Minibinder variants against Candida albicans cyclin-4

The target was the cyclin N-terminal domain of G2/mitotic-specific cyclin-4 from Candida albicans.

Target sequence: EIFNYLHELENKFTPDPNYMDFQDDLKWEMRAVLIDWVVQVHARFNLFSETLYLTVNYIDRFLSKRRVSLSRFQLVGAVALFIAAKYEEINCPTVQEIAYMADNAYSIDEFLKAERFMIDVLEFDL

Starting binder sequence: SEEEAIAALAGEVEELGEEFIEEADEAETEEEYLQAVDDFIEDVMEAAGGGKPLSDRVQVAIFETIIATVPRRYLADAFNRFFRAVAELQ

All structures and effects on binding described here came from a prediction model, and none from a laboratory experiment.

The first variant, Asn80Arg in binder helix 4, ranked about level with the starting design. Asn80 had hydrogen-bonded to the target's Trp37, Gln74 and Met101 backbone, whereas the arginine lay against Trp37 and formed a salt bridge with target Asp103. One set of interactions apparently made up for the other, and the starting design remained the current lead.

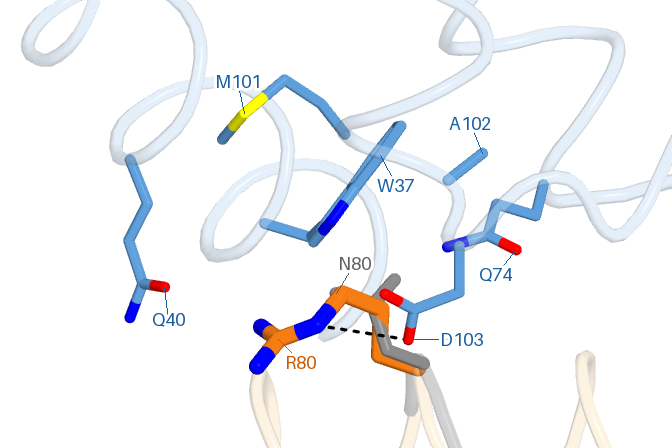
Asn80Arg is shown with the old side chain in gray, the new one in orange and target residues, including Trp37, Gln74, Met101 and Asp103, in blue. Each close-up shows one of several predicted models, with close polar atoms joined by dashes; the description keeps to bonds found in a majority of the models.

Phe63Ser/Phe79Arg was a far poorer predicted binder and was dropped. Phe63 in helix 3 had rested on target Met30 and Leu70, and Phe79 in helix 4 on target Val33, Leu34, Trp37 and Gln74. The variant could not be placed reliably on the target. Polar side chains probably suited this largely nonpolar surface badly, though neither mutation was tested alone.

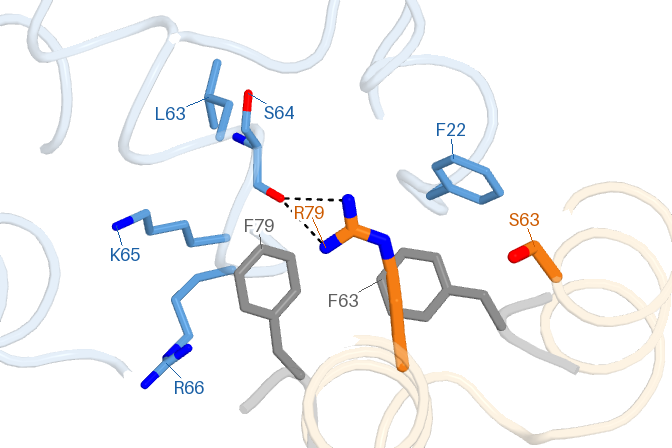
Phe63Ser/Phe79Arg is shown with the old binder laid onto the new pose, near target Phe22, Leu63, Ser64, Lys65 and Arg66.

Arg73Asn, in helix 4, was predicted to be harmless but offered no gain and was not kept. Neither side chain made a consistent contact with the target. Binder Gln90 picked up hydrogen bonds to target Ser71 and Arg72, without apparent benefit.

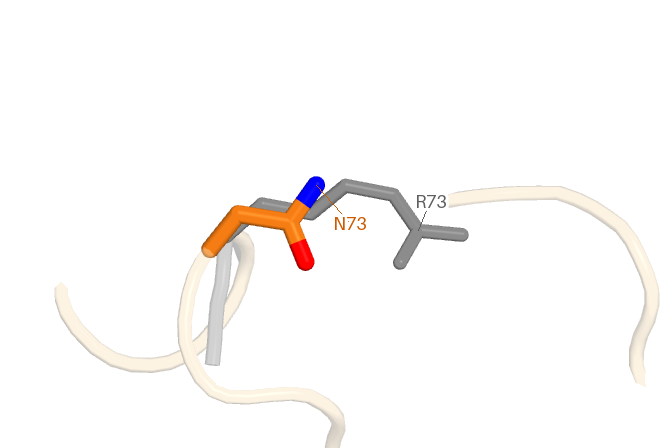
Arg73Asn is shown with no target residue near enough to draw.

With Arg72His/Phe82Val, both in helix 4, predicted affinity decreased sharply, and the starting design stayed. The salt bridge from Arg72 to target Asp36 became a hydrogen bond from histidine, and the small valine did not reach target Leu70 as Phe82 had. In helix 3, Glu64 also lost its salt bridge to target Lys27. The cost could have come from either site or from this wider rearrangement.

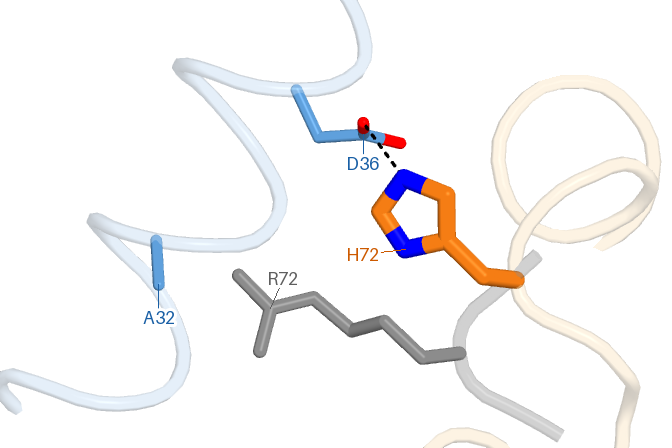
Arg72His is shown beside target Ala32 and Asp36.

Ala87Gln, near the end of helix 4, was predicted to strengthen binding and became the current lead. Alanine had touched only target Ala105. Glutamine kept that contact, extended to target Tyr106 and hydrogen-bonded to the backbone of target Ser71, while binder Val60 gained contact with target Leu70. A polar side chain able to engage exposed backbone seemed to suit this edge of the site better than a methyl group.

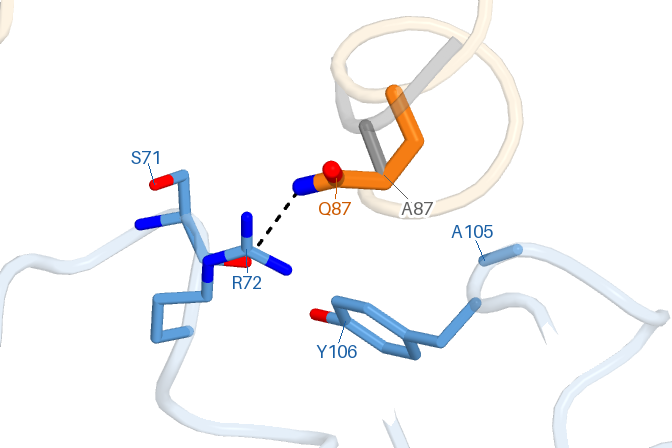
Ala87Gln is shown among target Ser71, Arg72, Ala105 and Tyr106.

Phe63Gln/Ala76Met ranked far lower than the current lead and was set aside. No dependable binding arrangement emerged, so only the old contacts offered clues. Glutamine put a polar amide where Phe63 had covered target Met30 and Leu70, and methionine may have been too long for the place in helix 4 where Ala76 met target Trp37 and Gln40.

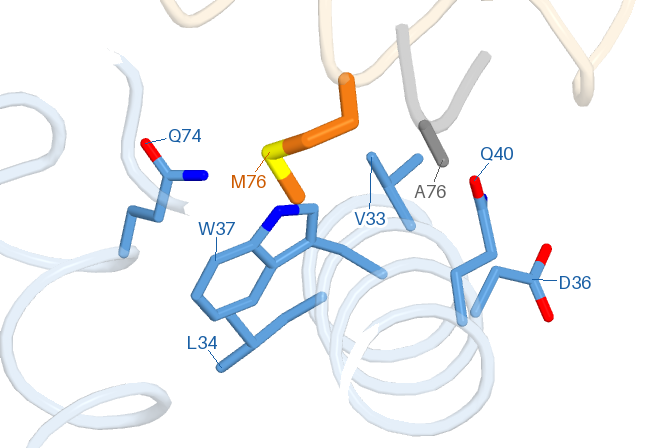
Ala76Met is shown with target Val33, Leu34, Asp36, Trp37, Gln40 and Gln74.

Gln87Ser left predicted affinity essentially unchanged. Serine gave up the contacts with target Ser71 and Tyr106, but stayed against target Ala105 and hydrogen-bonded to its backbone. This suggested that a bond to the target backbone mattered more here than side-chain length or the particular partner. The current lead kept Gln87.

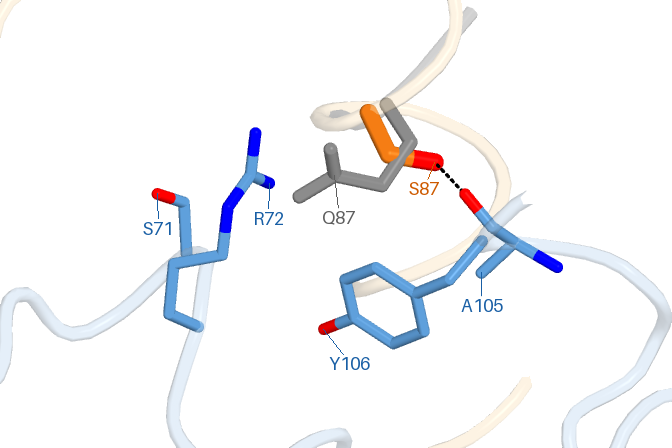
Gln87Ser is shown near target Ser71, Arg72, Ala105 and Tyr106.

Phe63Trp/Arg72Tyr was predicted to be very harmful and went no further. Tryptophan still touched target Leu70 but exchanged Met30 for Val33. Tyrosine lay against target Asp36 and bonded to the backbone of target Ala32, replacing the arginine's salt bridge. The bulkier ring at position 63 may have disturbed the seating of helix 3, where Val60 and Glu64 also lost contacts, but the two mutations could not be judged separately.

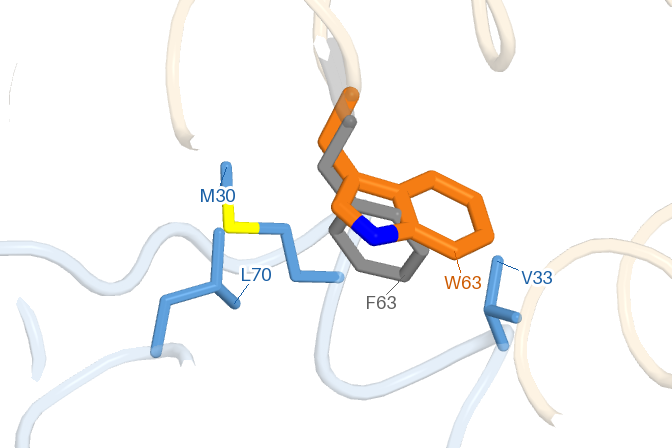
Phe63Trp is shown against target Met30, Val33 and Leu70.

Ala76Ser/Phe82Ile was predicted to weaken binding greatly, so the current lead stood. Where alanine had nestled against target Trp37 and Gln40, serine hydrogen-bonded to target Asp36 and, through its own backbone, to Gln40. Isoleucine lost the contact of Phe82 with target Leu70, which binder Val60 also left. The new hydrogen bonds apparently did not repay the lost nonpolar packing.

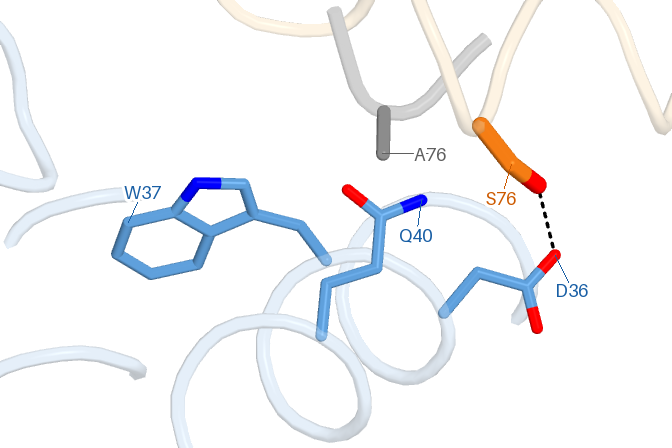
Ala76Ser is shown next to target Asp36, Trp37 and Gln40.

The variant Ala76Ser/Asn80Tyr ranked much lower and was discarded. Its modelled position was too uncertain for new contacts to be read. Both original residues had touched target Trp37, and Asn80 had also bonded to target Gln74 and Met101. Adding a hydroxyl and a large ring on successive helical turns may have crowded this area.

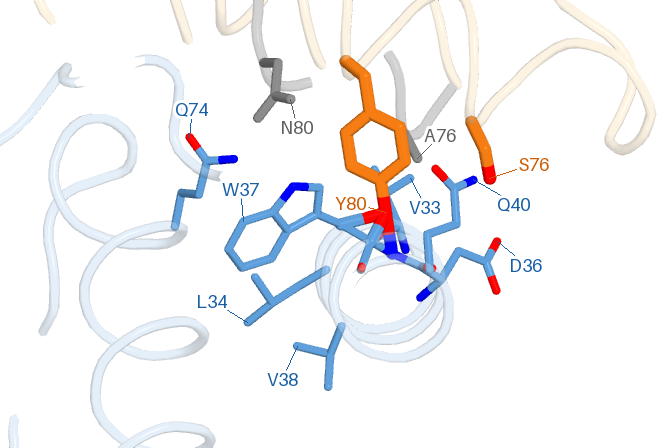
Ala76Ser/Asn80Tyr is shown with nearby target residues, including Val33, Asp36, Trp37, Gln40 and Gln74.

Predicted affinity fell steeply with Arg72Tyr/Arg84Tyr, which was not retained. The two helix 4 arginines had formed salt bridges with target Asp36 and Asp103, respectively, and Arg84 had also bonded to the Asp103 backbone. The variant had no trustworthy placement. Losing both positive charges, or having to fit two rigid rings, could have been responsible.

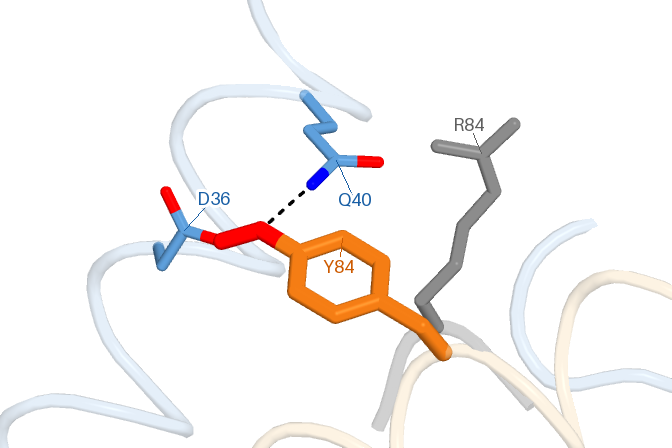
Arg84Tyr is shown with the old binder superimposed on the new pose, near target Asp36 and Gln40.

Phe63Leu/Arg84Lys ranked slightly higher and became the current lead, with Gln87 retained. Leucine covered target Met30 and Leu70 as phenylalanine had, so an aromatic ring appeared unnecessary. Lysine lost the salt bridge to target Asp103 but kept the bond to its backbone and lay along both Asp103 and target Ala105. Elsewhere, binder Phe79 lost contact with target Trp37. These exchanges did not clearly explain the small gain.

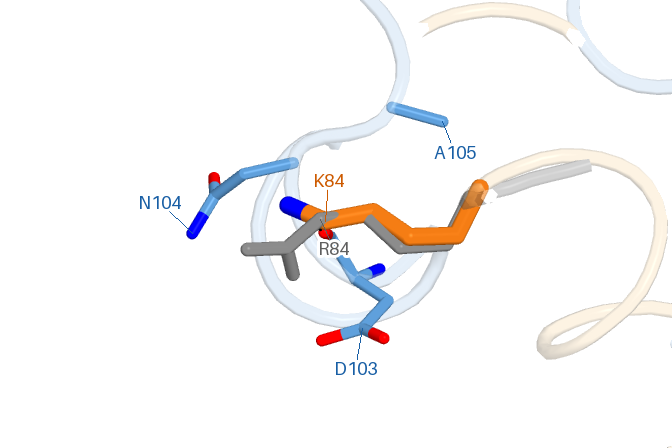
Arg84Lys is shown alongside target Asp103, Asn104 and Ala105.

Asp56Arg/Asn80Phe made a much poorer predicted binder and was rejected. In helix 3, arginine turned a like-charge approach to target Asp25 into a salt bridge. Phenylalanine replaced the hydrogen bonds of Asn80 with packing against target Val33, Leu34, Trp37, Phe73 and Gln74. Both changes looked attractive locally, but binder Ile67 lost its hold on target Met30 and Val33. The new ring may have gained its place at the expense of helix 3 packing, although neither mutation was isolated.

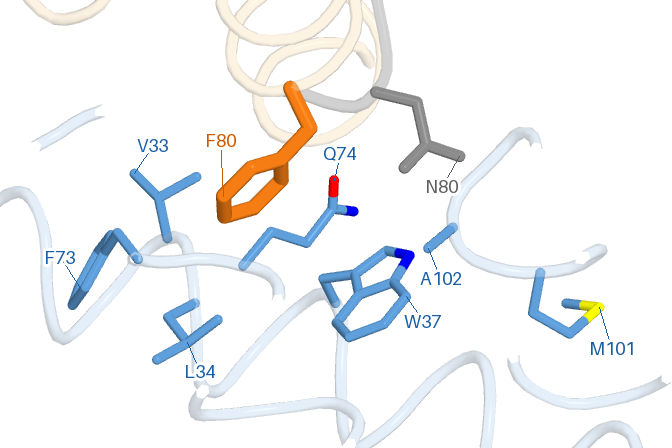
Asn80Phe is shown amid target residues including Val33, Leu34, Trp37, Phe73 and Gln74.

Arg72His/Lys84Met was predicted to be harmful, leaving the current lead in place. Histidine only grazed target Asp36, the arginine's former salt-bridge partner. Methionine stayed against target Asp103 but could not donate the lysine's hydrogen bond to its backbone. Removing positive charge beside both aspartates at once was a plausible cause.

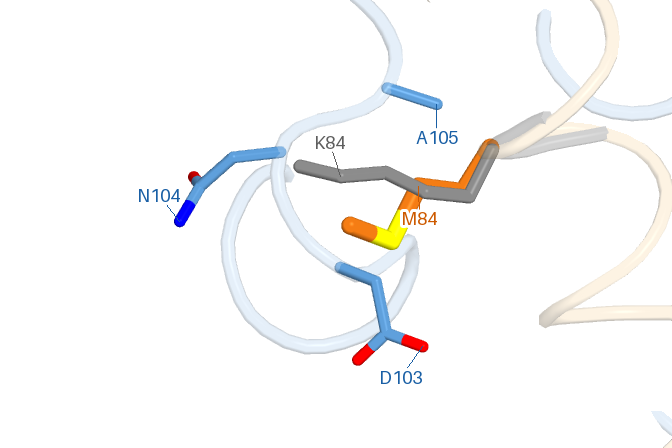
Lys84Met is shown by target Asp103, Asn104 and Ala105.

Leu75Gln, in helix 4, decreased predicted affinity and was not adopted. Glutamine touched target Val33 as leucine had, but binder Phe79 lost target Leu34 and Phe73, and binder Phe82 lost target Leu70. An amide is costly to bury against a valine, which offers it no side-chain hydrogen bond, so this single mutation pointed to a preference for a nonpolar residue.

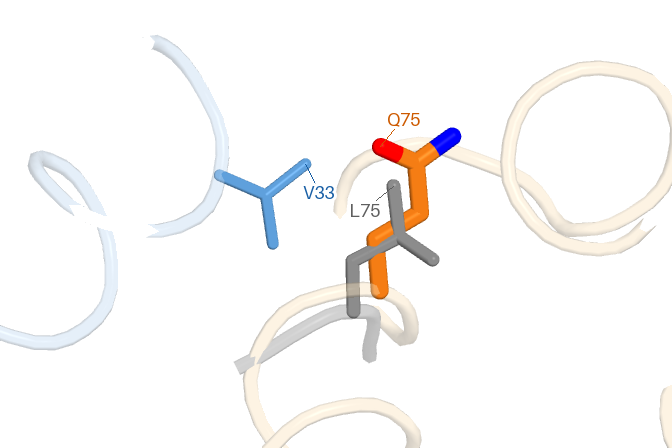
Leu75Gln is shown facing target Val33.

Asn80Arg/Phe83Asn, both in helix 4, was a far better predicted binder and became the current lead. Arginine again traded the hydrogen bonds of Asn80 for contact with target Trp37 and a salt bridge to target Asp103. Phe83, which in the starting design had lain against target Leu70, Ser71, Phe73 and Gln74, gave way to an asparagine that hydrogen-bonded to target Gln74 and Tyr106. Since Asn80Arg alone had been neutral in the starting design, the gain probably involved Asn83 satisfying polar groups that a phenyl ring could not. The mutations may also have cooperated, with Asn83 taking over the bond to Gln74 that position 80 released.

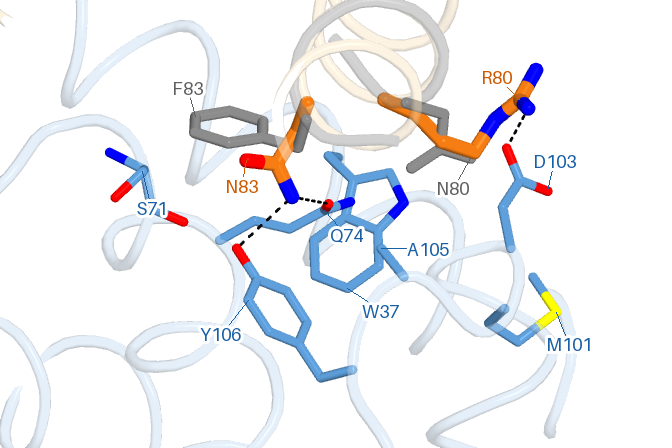
Asn80Arg/Phe83Asn is shown with surrounding target residues, including Trp37, Gln74, Asp103 and Tyr106.

Arg72Ser/Arg80Val ranked about the same as the current lead and was not carried forward. Both salt bridges disappeared, with serine scarcely reaching target Asp36 and valine touching only target Trp37. Binder Lys84 gained a hydrogen bond to the backbone of target Asn104, and binder Asn83 kept its hydrogen bonds. In this background, neither arginine appeared essential.

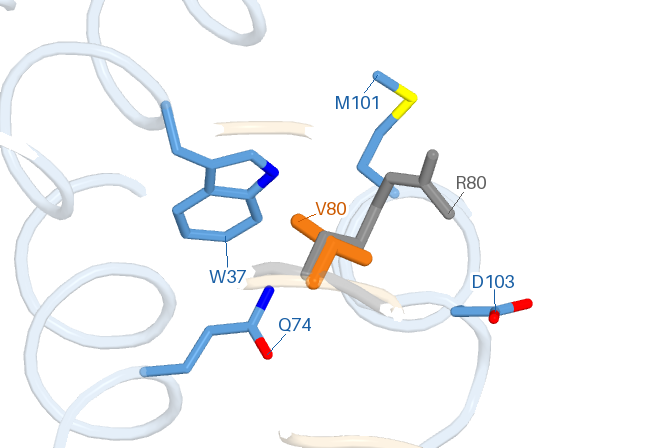
Arg80Val is shown near target Trp37, Gln74, Met101 and Asp103.

The best design overall carried Phe63Leu/Asn80Arg/Phe83Asn/Arg84Lys/Ala87Gln. It ranked far higher than the start, and its interface was predicted with confidence.

Final binder sequence: SEEEAIAALAGEVEELGEEFIEEADEAETEEEYLQAVDDFIEDVMEAAGGGKPLSDRVQVAILETIIATVPRRYLADAFRRFNKAVQELQ

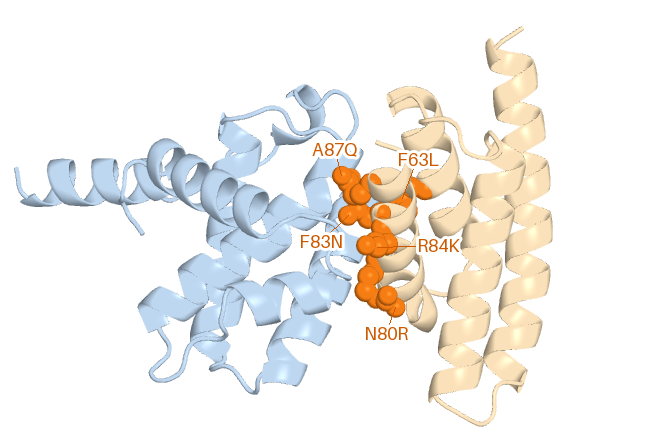
The whole final complex is shown with the target in pale blue, the binder in pale orange and the side chains that differ from the start as orange spheres.

Taken together, the predictions favored a nonpolar center on binder helices 3 and 4, with Leu63, Ile67, Leu75 and Phe79 covering the target's Met30, Val33, Leu34, Leu70 and Phe73, and a small Ala76 against target Trp37. Leucine or phenylalanine served at position 63. Toward the end of helix 4, they favored hydrogen-bonding side chains: asparagine at 83 for target Gln74 and Tyr106, lysine or arginine at 84 for the backbone of target Asp103, and glutamine or serine at 87 for nearby target backbone. Arginines at 72 and 80 paired with target Asp36 and Asp103, but serine and valine together did about as well in the design containing Asn83.

The predictions argued against polar substitution in the center, most directly at binder position 75 and, from paired mutations only, at 63, 76 and 79. Also disfavored, again only in pairs, were tryptophan at 63, methionine at 76, histidine or tyrosine at 72, aromatic rings at 80, valine or isoleucine in place of Phe82, and uncharged residues at 84. The modelled target rewarded polar contacts at the edge of the site when the central packing stayed largely intact.